Designing a minibinder against a putative pre-16S rRNA nuclease

The target is a putative pre-16S rRNA nuclease from Alphaproteobacteria, possibly a single domain of it: MAYTDSLNDFAGTLSAGRLLGLDLGSKTLGLALSDTDATIATPFETYPRGKFGHDADVLCDLIDLHEIKGLVCGLPLNMDASSGTRVQATRAYVRNLSHHNRFALPILLWDERLSSVAVERTLLEADVSRRRRAQVIDKMAAAFILQGALDALNK

The starting binder is: MLEEVERELTKELRKLLAELDGDMEVTFIVGVEPLDDGDLLLRAFVMVLYYKDGKLKEVFVNMAEKVSANPSKEVIKEFAKKVVEEVREKLSQ

All structures and binding effects described here are computed predictions, not experimental observations.

1. Phe60→Asn, in the binder's third strand, makes the modelled interaction weaker. Phenylalanine lies against Thr42 and Pro43 on a target strand, whereas asparagine keeps only Pro43. A small polar amide probably covers this patch less well than a broad ring, and a new contact between binder Met47 and target Lys139 does not compensate. The starting design remains the incumbent, the best design so far.

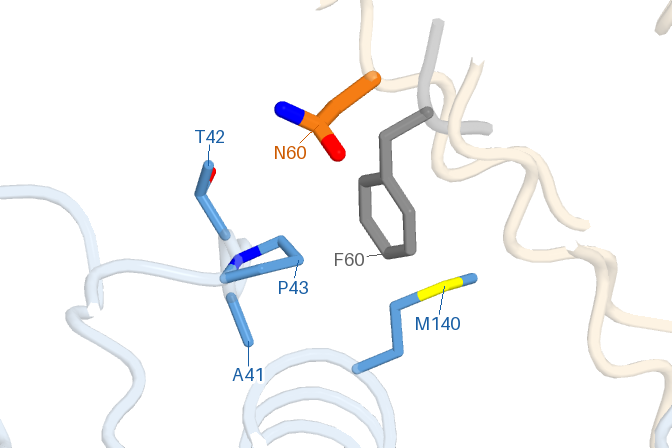
Phe60→Asn beside target Ala41, Thr42, Pro43 and Met140, with the old side chain gray, the new one orange and target residues blue. Throughout, dashed lines are the polar contacts of just the one model drawn; the text goes by what most predictions agree on, which may be fewer bonds.

2. Leu41→Tyr, in the second strand, leaves the modelled interaction about the same. Leucine only grazes target Asp151, and tyrosine finds no lasting partner, which suggests a peripheral position. Elsewhere, binder Thr10 and Leu13 reach target Leu123 and binder Glu25 meets target Thr122, without net benefit. The substitution is not kept.

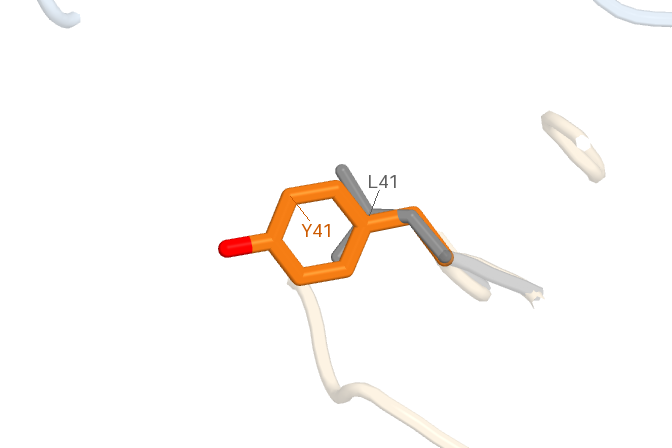
Leu41→Tyr, with the old binder overlaid on the new pose and no target residue near enough to draw.

3. With Phe28→Trp, in the first strand, the modelled interaction hardly changes. Phenylalanine has marginal contact with target Val117, Ala118 and Met140, while the larger indole settles against target Thr122. There seems to be room for the extra bulk but no reward for it, so Phe28 stays.

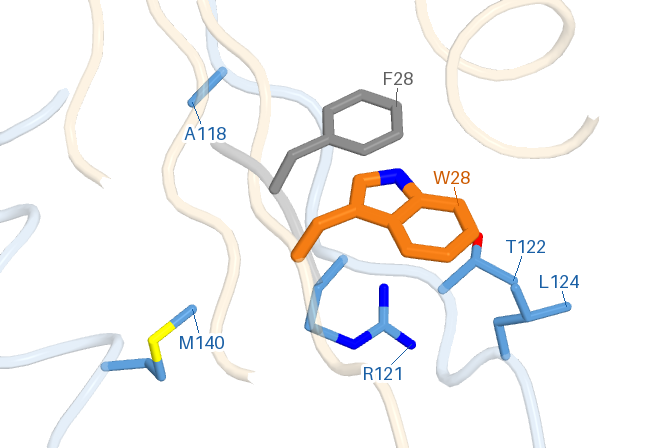
Phe28→Trp among target Ala118, Arg121, Thr122, Leu124 and Met140.

4. Glu58→Gln, in the third strand, has no appreciable effect on the modelled interaction. Glutamate forms a salt bridge with target Lys139, which the similarly sized but neutral glutamine merely brushes. The ion pair appears dispensable, as is common where water competes for both charges. The incumbent stands.

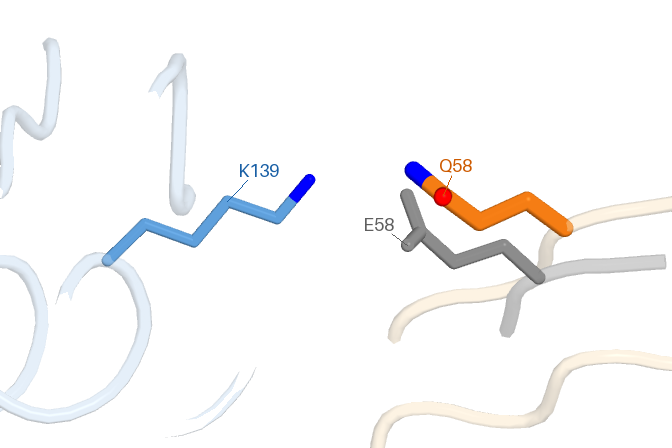
Glu58→Gln next to target Lys139.

5. Arg43→Ala, in the second strand, makes the modelled interaction much weaker. Arginine rests against Gln147 and forms a salt bridge with Asp151, both on a target helix. A methyl group offers neither that reach nor that charge, so losing them is a plausible cause. The mutant cannot be placed reliably on the target, however, and its own contacts are uncertain. Arg43 is retained.

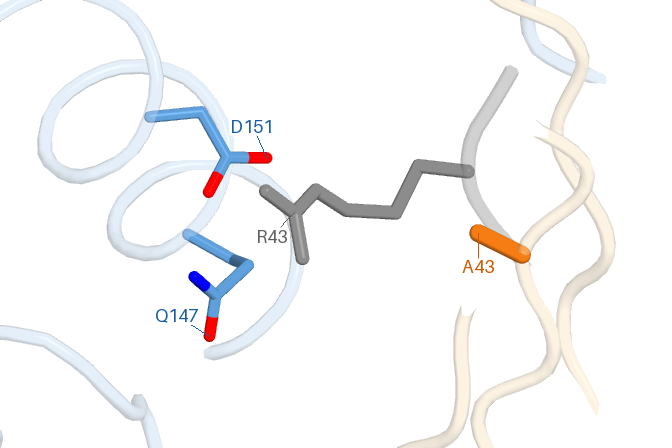
Arg43→Ala with target Gln147 and Asp151.

6. After Glu33→Val, in the first strand, the modelled interaction is essentially unchanged. Glutamate sits near the like charge of target Asp151, while valine only skims that residue and target Ser116. Removing a possible repulsion brings no gain, perhaps because it is mild or because valine offers little in its place. Glu33 stays.

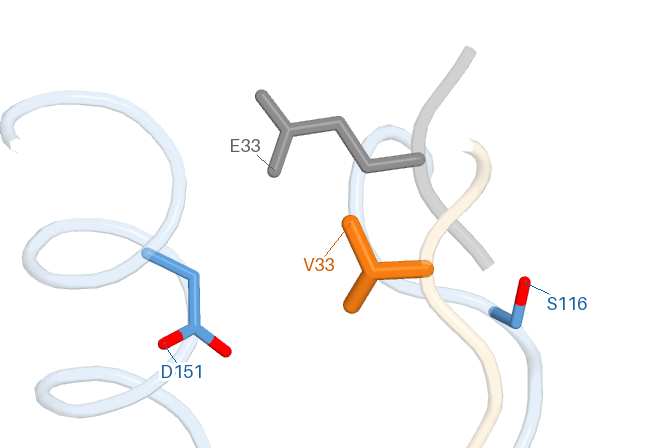
Glu33→Val near target Ser116 and Asp151.

7. Thr10→Tyr, in the first helix, yields a modelled interaction of similar strength. Threonine scarcely reaches target Glu120, whereas tyrosine leans on target Arg121, and binder Glu25 gains contact with target Thr122. Aromatic rings often pair well with arginine, but this added contact brings no evident advantage and the mutant is set aside.

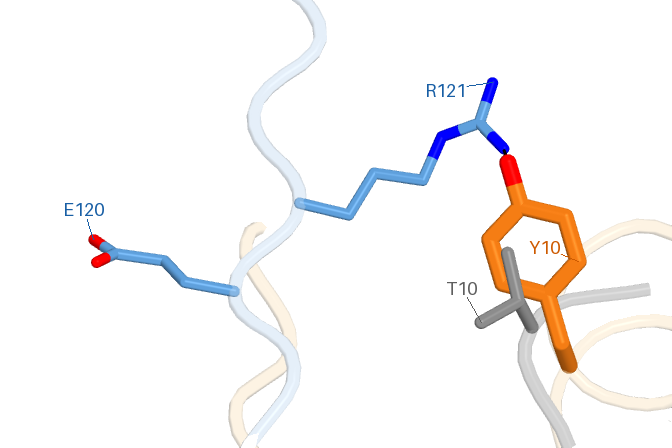
Thr10→Tyr beside target Glu120 and Arg121.

8. Phe45→Tyr, in the second strand, weakens the modelled interaction. Phenylalanine fits against Ala143, Phe144 and Gln147 on the target helix, and tyrosine loses Ala143. The added hydroxyl may be hard to accommodate on this largely nonpolar surface. Binder Leu2, Glu6 and Thr10 pick up target Val119, Arg121 and Leu123, respectively, but that is not enough to displace the incumbent.

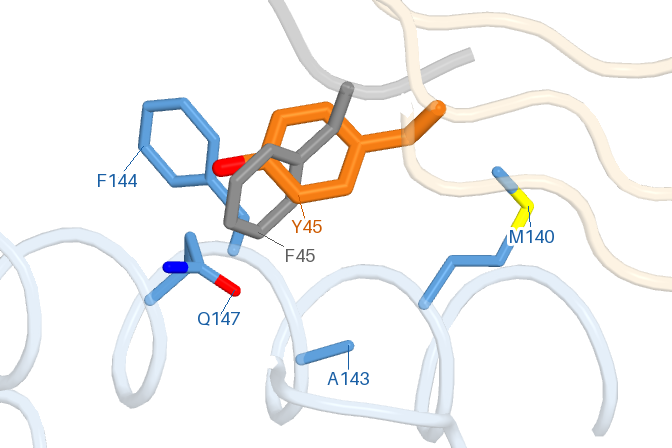
Phe45→Tyr against target Met140, Ala143, Phe144 and Gln147.

9. With Phe60→Ile, in the third strand, the modelled interaction becomes far weaker. Like asparagine, isoleucine keeps target Pro43 and loses target Thr42, and this time binder Met47 also loses its contact with Pro43. Hydrophobicity alone is evidently insufficient. Both mutants suggest that the flat ring matters, and the branched isoleucine may additionally unsettle its neighbours. Phe60 is kept.

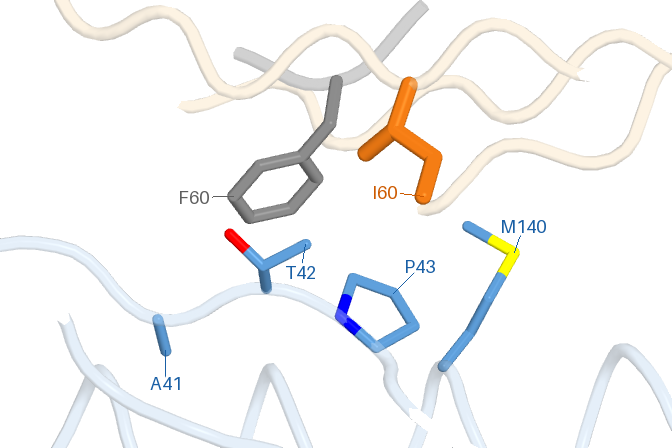
Phe60→Ile beside target Ala41, Thr42, Pro43 and Met140.

10. Leu17→Met, in the first helix, strengthens the modelled interaction. Leucine makes only glancing contact with target Thr122, while methionine lies against Leu123 and Glu125, where that target strand runs into a loop. Its longer, flexible side chain probably reaches this surface more easily. Further along the helix, binder Leu2 gains target Ala118 and Val119, and binder Thr10 gains target Leu123, so some benefit may come from a shift in how the partners sit together. This mutant becomes the incumbent.

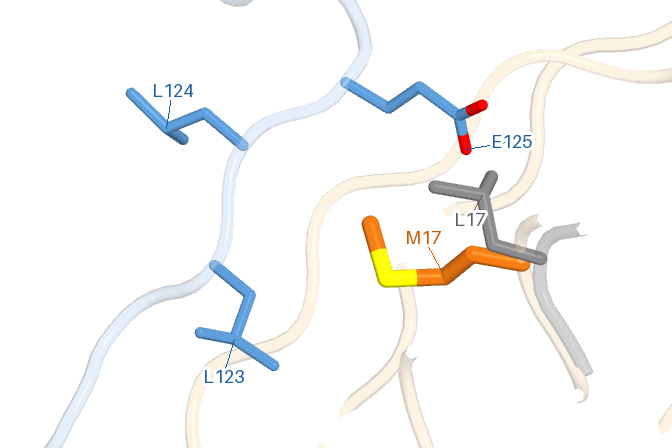
Leu17→Met near target Leu123, Leu124 and Glu125, with the old binder overlaid on the new pose.

11. Phe45→Ser, in the second strand, leaves the modelled interaction much weaker. In place of the ring's close fit with target Ala143, Phe144 and Gln147, serine has only faint contact with target Met140 and Phe144. So small and polar a residue probably leaves a hydrophobic space unfilled. New contacts from binder Met17 to target Leu124 and from binder Arg43 to target Phe144 do not rescue it, and the incumbent stands.

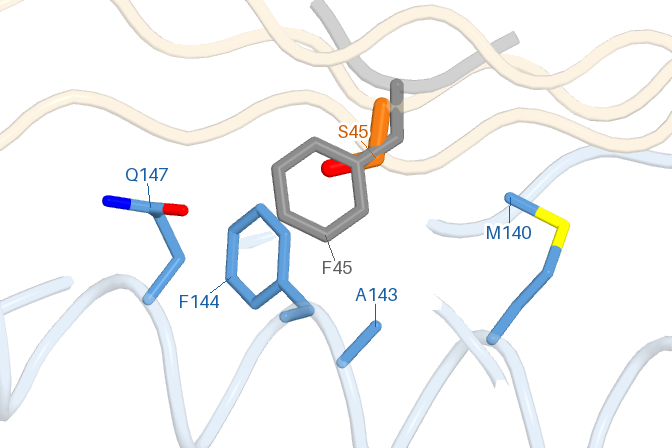
Phe45→Ser with target Met140, Ala143, Phe144 and Gln147.

12. Phe45→Trp, at the same position, weakens the modelled interaction sharply. Tryptophan keeps target Phe144 and Gln147 but loses Ala143, just as tyrosine does. The contacts alone do not explain why it fares worse than tyrosine, though its bulk may be harder to seat. With smaller and larger replacements all losing ground, the site appears closely matched to phenylalanine, which is retained.

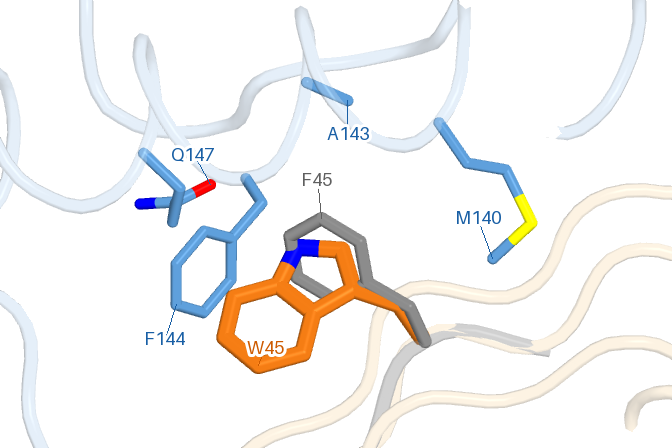
Phe45→Trp against target Met140, Ala143, Phe144 and Gln147.

13. The modelled interaction becomes far weaker with Arg43→Glu, in the second strand. The contact with target Gln147 and the salt bridge to target Asp151 disappear. Glutamate makes a hydrogen bond to target Ser116 but puts a negative charge close to Asp151. Since neutral alanine also does badly, the loss of arginine's own interactions probably matters in addition to any repulsion. Arg43 stays.

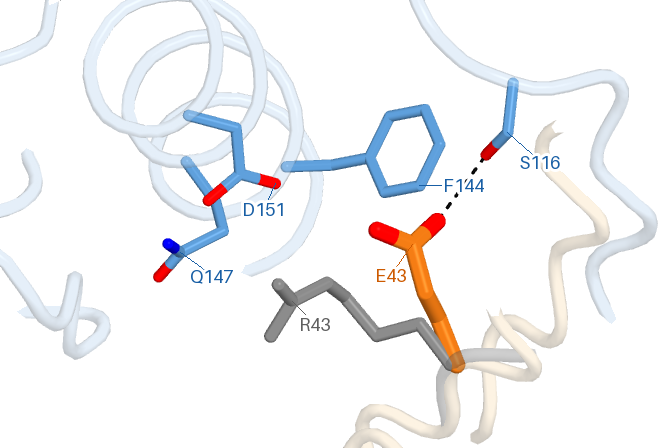
Arg43→Glu among target Ser116, Phe144, Gln147 and Asp151.

14. Met47→Phe, in the second strand, makes the modelled interaction stronger. Methionine contacts target Pro43, Val136 and Met140, and phenylalanine preserves these while adding Lys139. A broad, rigid ring probably fills this mostly nonpolar space between target strand and helix more completely. Binder Glu58 also switches its salt bridge from target Lys139 to Arg132. The substitution is carried forward, joining Met17 in the incumbent.

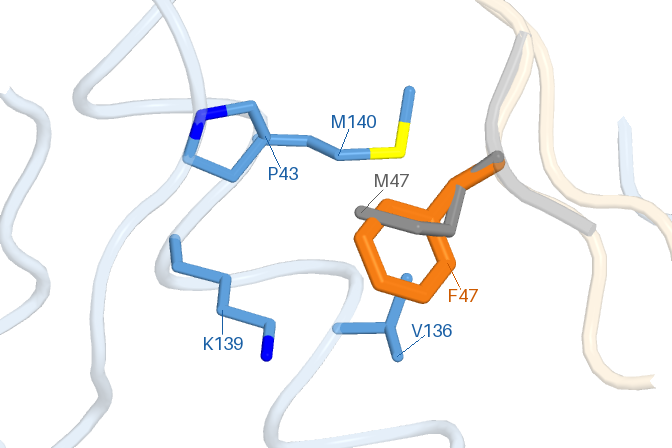
Met47→Phe among target Pro43, Val136, Lys139 and Met140.

15. With Gly31→Ala, in the first strand, the modelled interaction gets stronger. Glycine only just reaches target Ser116, Val117 and Ala118, whereas alanine nestles against target Ala118 and Phe144. Binder Glu33 also gains contact with target Ser115. The methyl group likely fills a small gap, and replacing a flexible glycine may help steady the strand. The incumbent now carries Met17, Ala31 and Phe47.

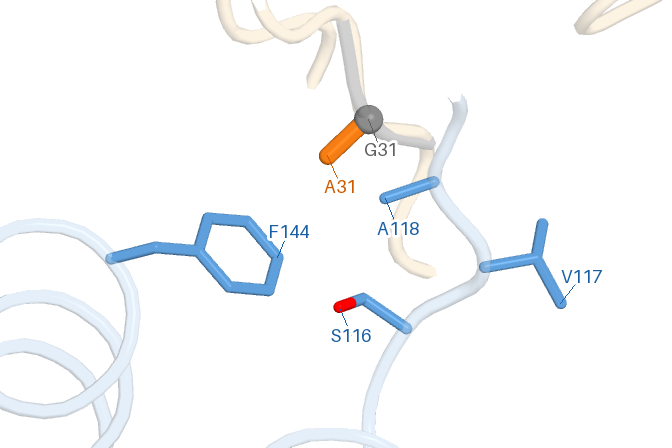
Gly31→Ala beside target Ser116, Val117, Ala118 and Phe144.

16. Glu33→Gln, in the first strand, makes little difference to the modelled interaction. In the incumbent, glutamate touches target Ser115 and Ser116, lies near the like-charged Asp151 and forms a salt bridge with Lys155. Glutamine keeps the serine contacts and gives up both the repulsion and the attraction, which may roughly cancel. As with valine earlier, removing this charge gains nothing, and Glu33 remains.

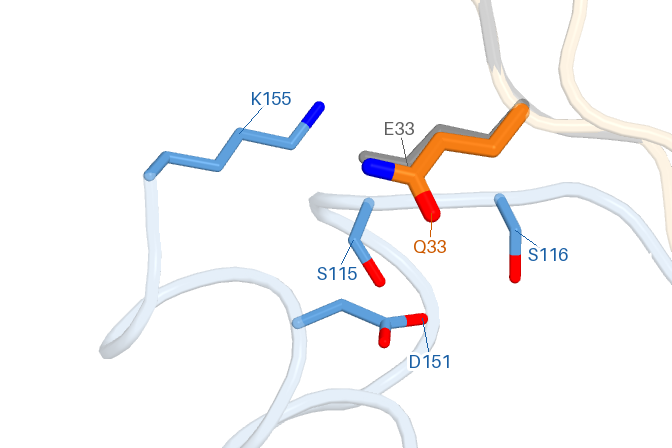
Glu33→Gln near target Ser115, Ser116, Asp151 and Lys155.

17. Leu49→Phe, in the second strand, gives a weaker modelled interaction. Both side chains lie against Arg132 and Val136 on the target helix, so the contacts do not account for the difference. The ring may simply fit less comfortably, adding bulk without reaching a new partner. The incumbent keeps leucine.

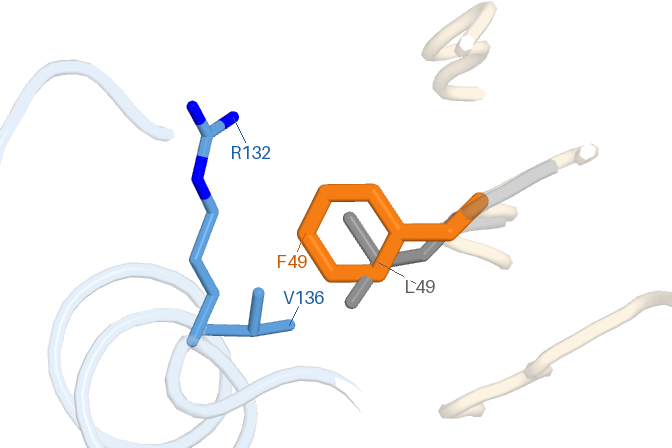
Leu49→Phe against target Arg132 and Val136.

18. Thr27→Lys, in the first strand, greatly weakens the modelled interaction. Threonine lightly borders target Glu120, Arg121, Thr122, Val136, Ile137 and Met140. Lysine presses against Glu120, Ile137 and Met140 and forms a salt bridge with Glu120. Meanwhile, binder Arg14 loses target Leu123, and binder Glu33 loses target Ser115 and Ser116. A long, charged side chain in this partly hydrophobic space probably disturbs the wider fit by more than the ion pair repays. Thr27 is kept.

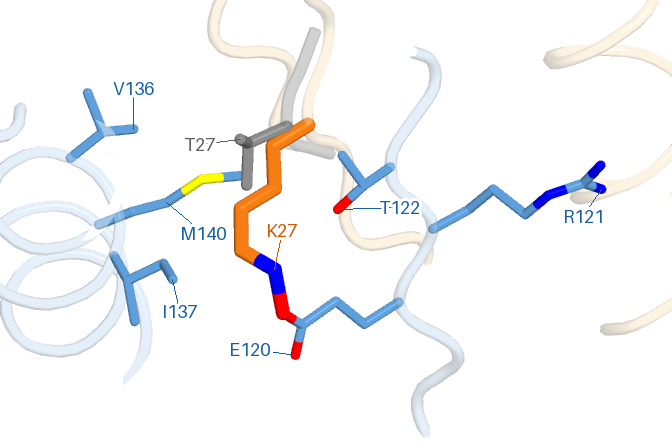
Thr27→Lys among target Glu120, Arg121, Thr122, Val136, Ile137 and Met140.

The best design overall combines Leu17→Met, Gly31→Ala and Met47→Phe. Its interface is predicted with confidence, and its modelled interaction is much stronger than that of the starting binder.

Its sequence is: MLEEVERELTKELRKLMAELDGDMEVTFIVAVEPLDDGDLLLRAFVFVLYYKDGKLKEVFVNMAEKVSANPSKEVIKEFAKKVVEEVREKLSQ

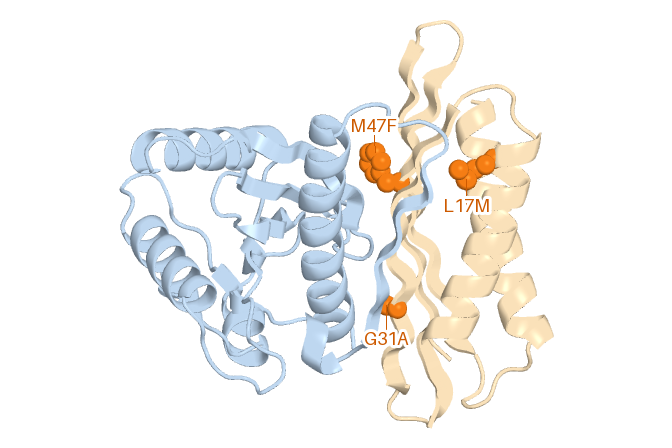
The final complex, with the target pale blue, the binder pale orange and the side chains that differ from the start shown as orange spheres.

The predictions favor a binder that pairs with the target's strand and covers the adjoining helix. In the final model, binder Met24, Val26, Phe28, Val30 and Val32 form backbone hydrogen bonds with target Glu125, Leu123, Arg121, Val119 and Val117, respectively. The binder's first helix lies along the same stretch, where a flexible methionine at position 17 is preferred to leucine beside target Leu123 and Glu125.

The favored side chains are mostly nonpolar and closely sized. On the binder, they are phenylalanine at 45 against target Ala143 and Phe144, phenylalanine at 47 between target Pro43 and Met140, and phenylalanine at 60 over target Thr42 and Pro43. Alanine suits position 31 beside target Ala118 and Phe144, and leucine suits position 49 beside target Val136. The charge that appears to matter most is binder Arg43, which reaches target Gln147 and Asp151. Binder positions 10, 28, 33, 41 and 58 tolerate the replacements tried, without benefit.

The predictions argue against shrinking or enlarging the binder's Phe45, giving up the ring at 60, removing or reversing the charge at 43, putting phenylalanine at 49, or placing a long, charged residue at 27. An extra contact or salt bridge is not expected to help if it comes at the expense of the surrounding fit.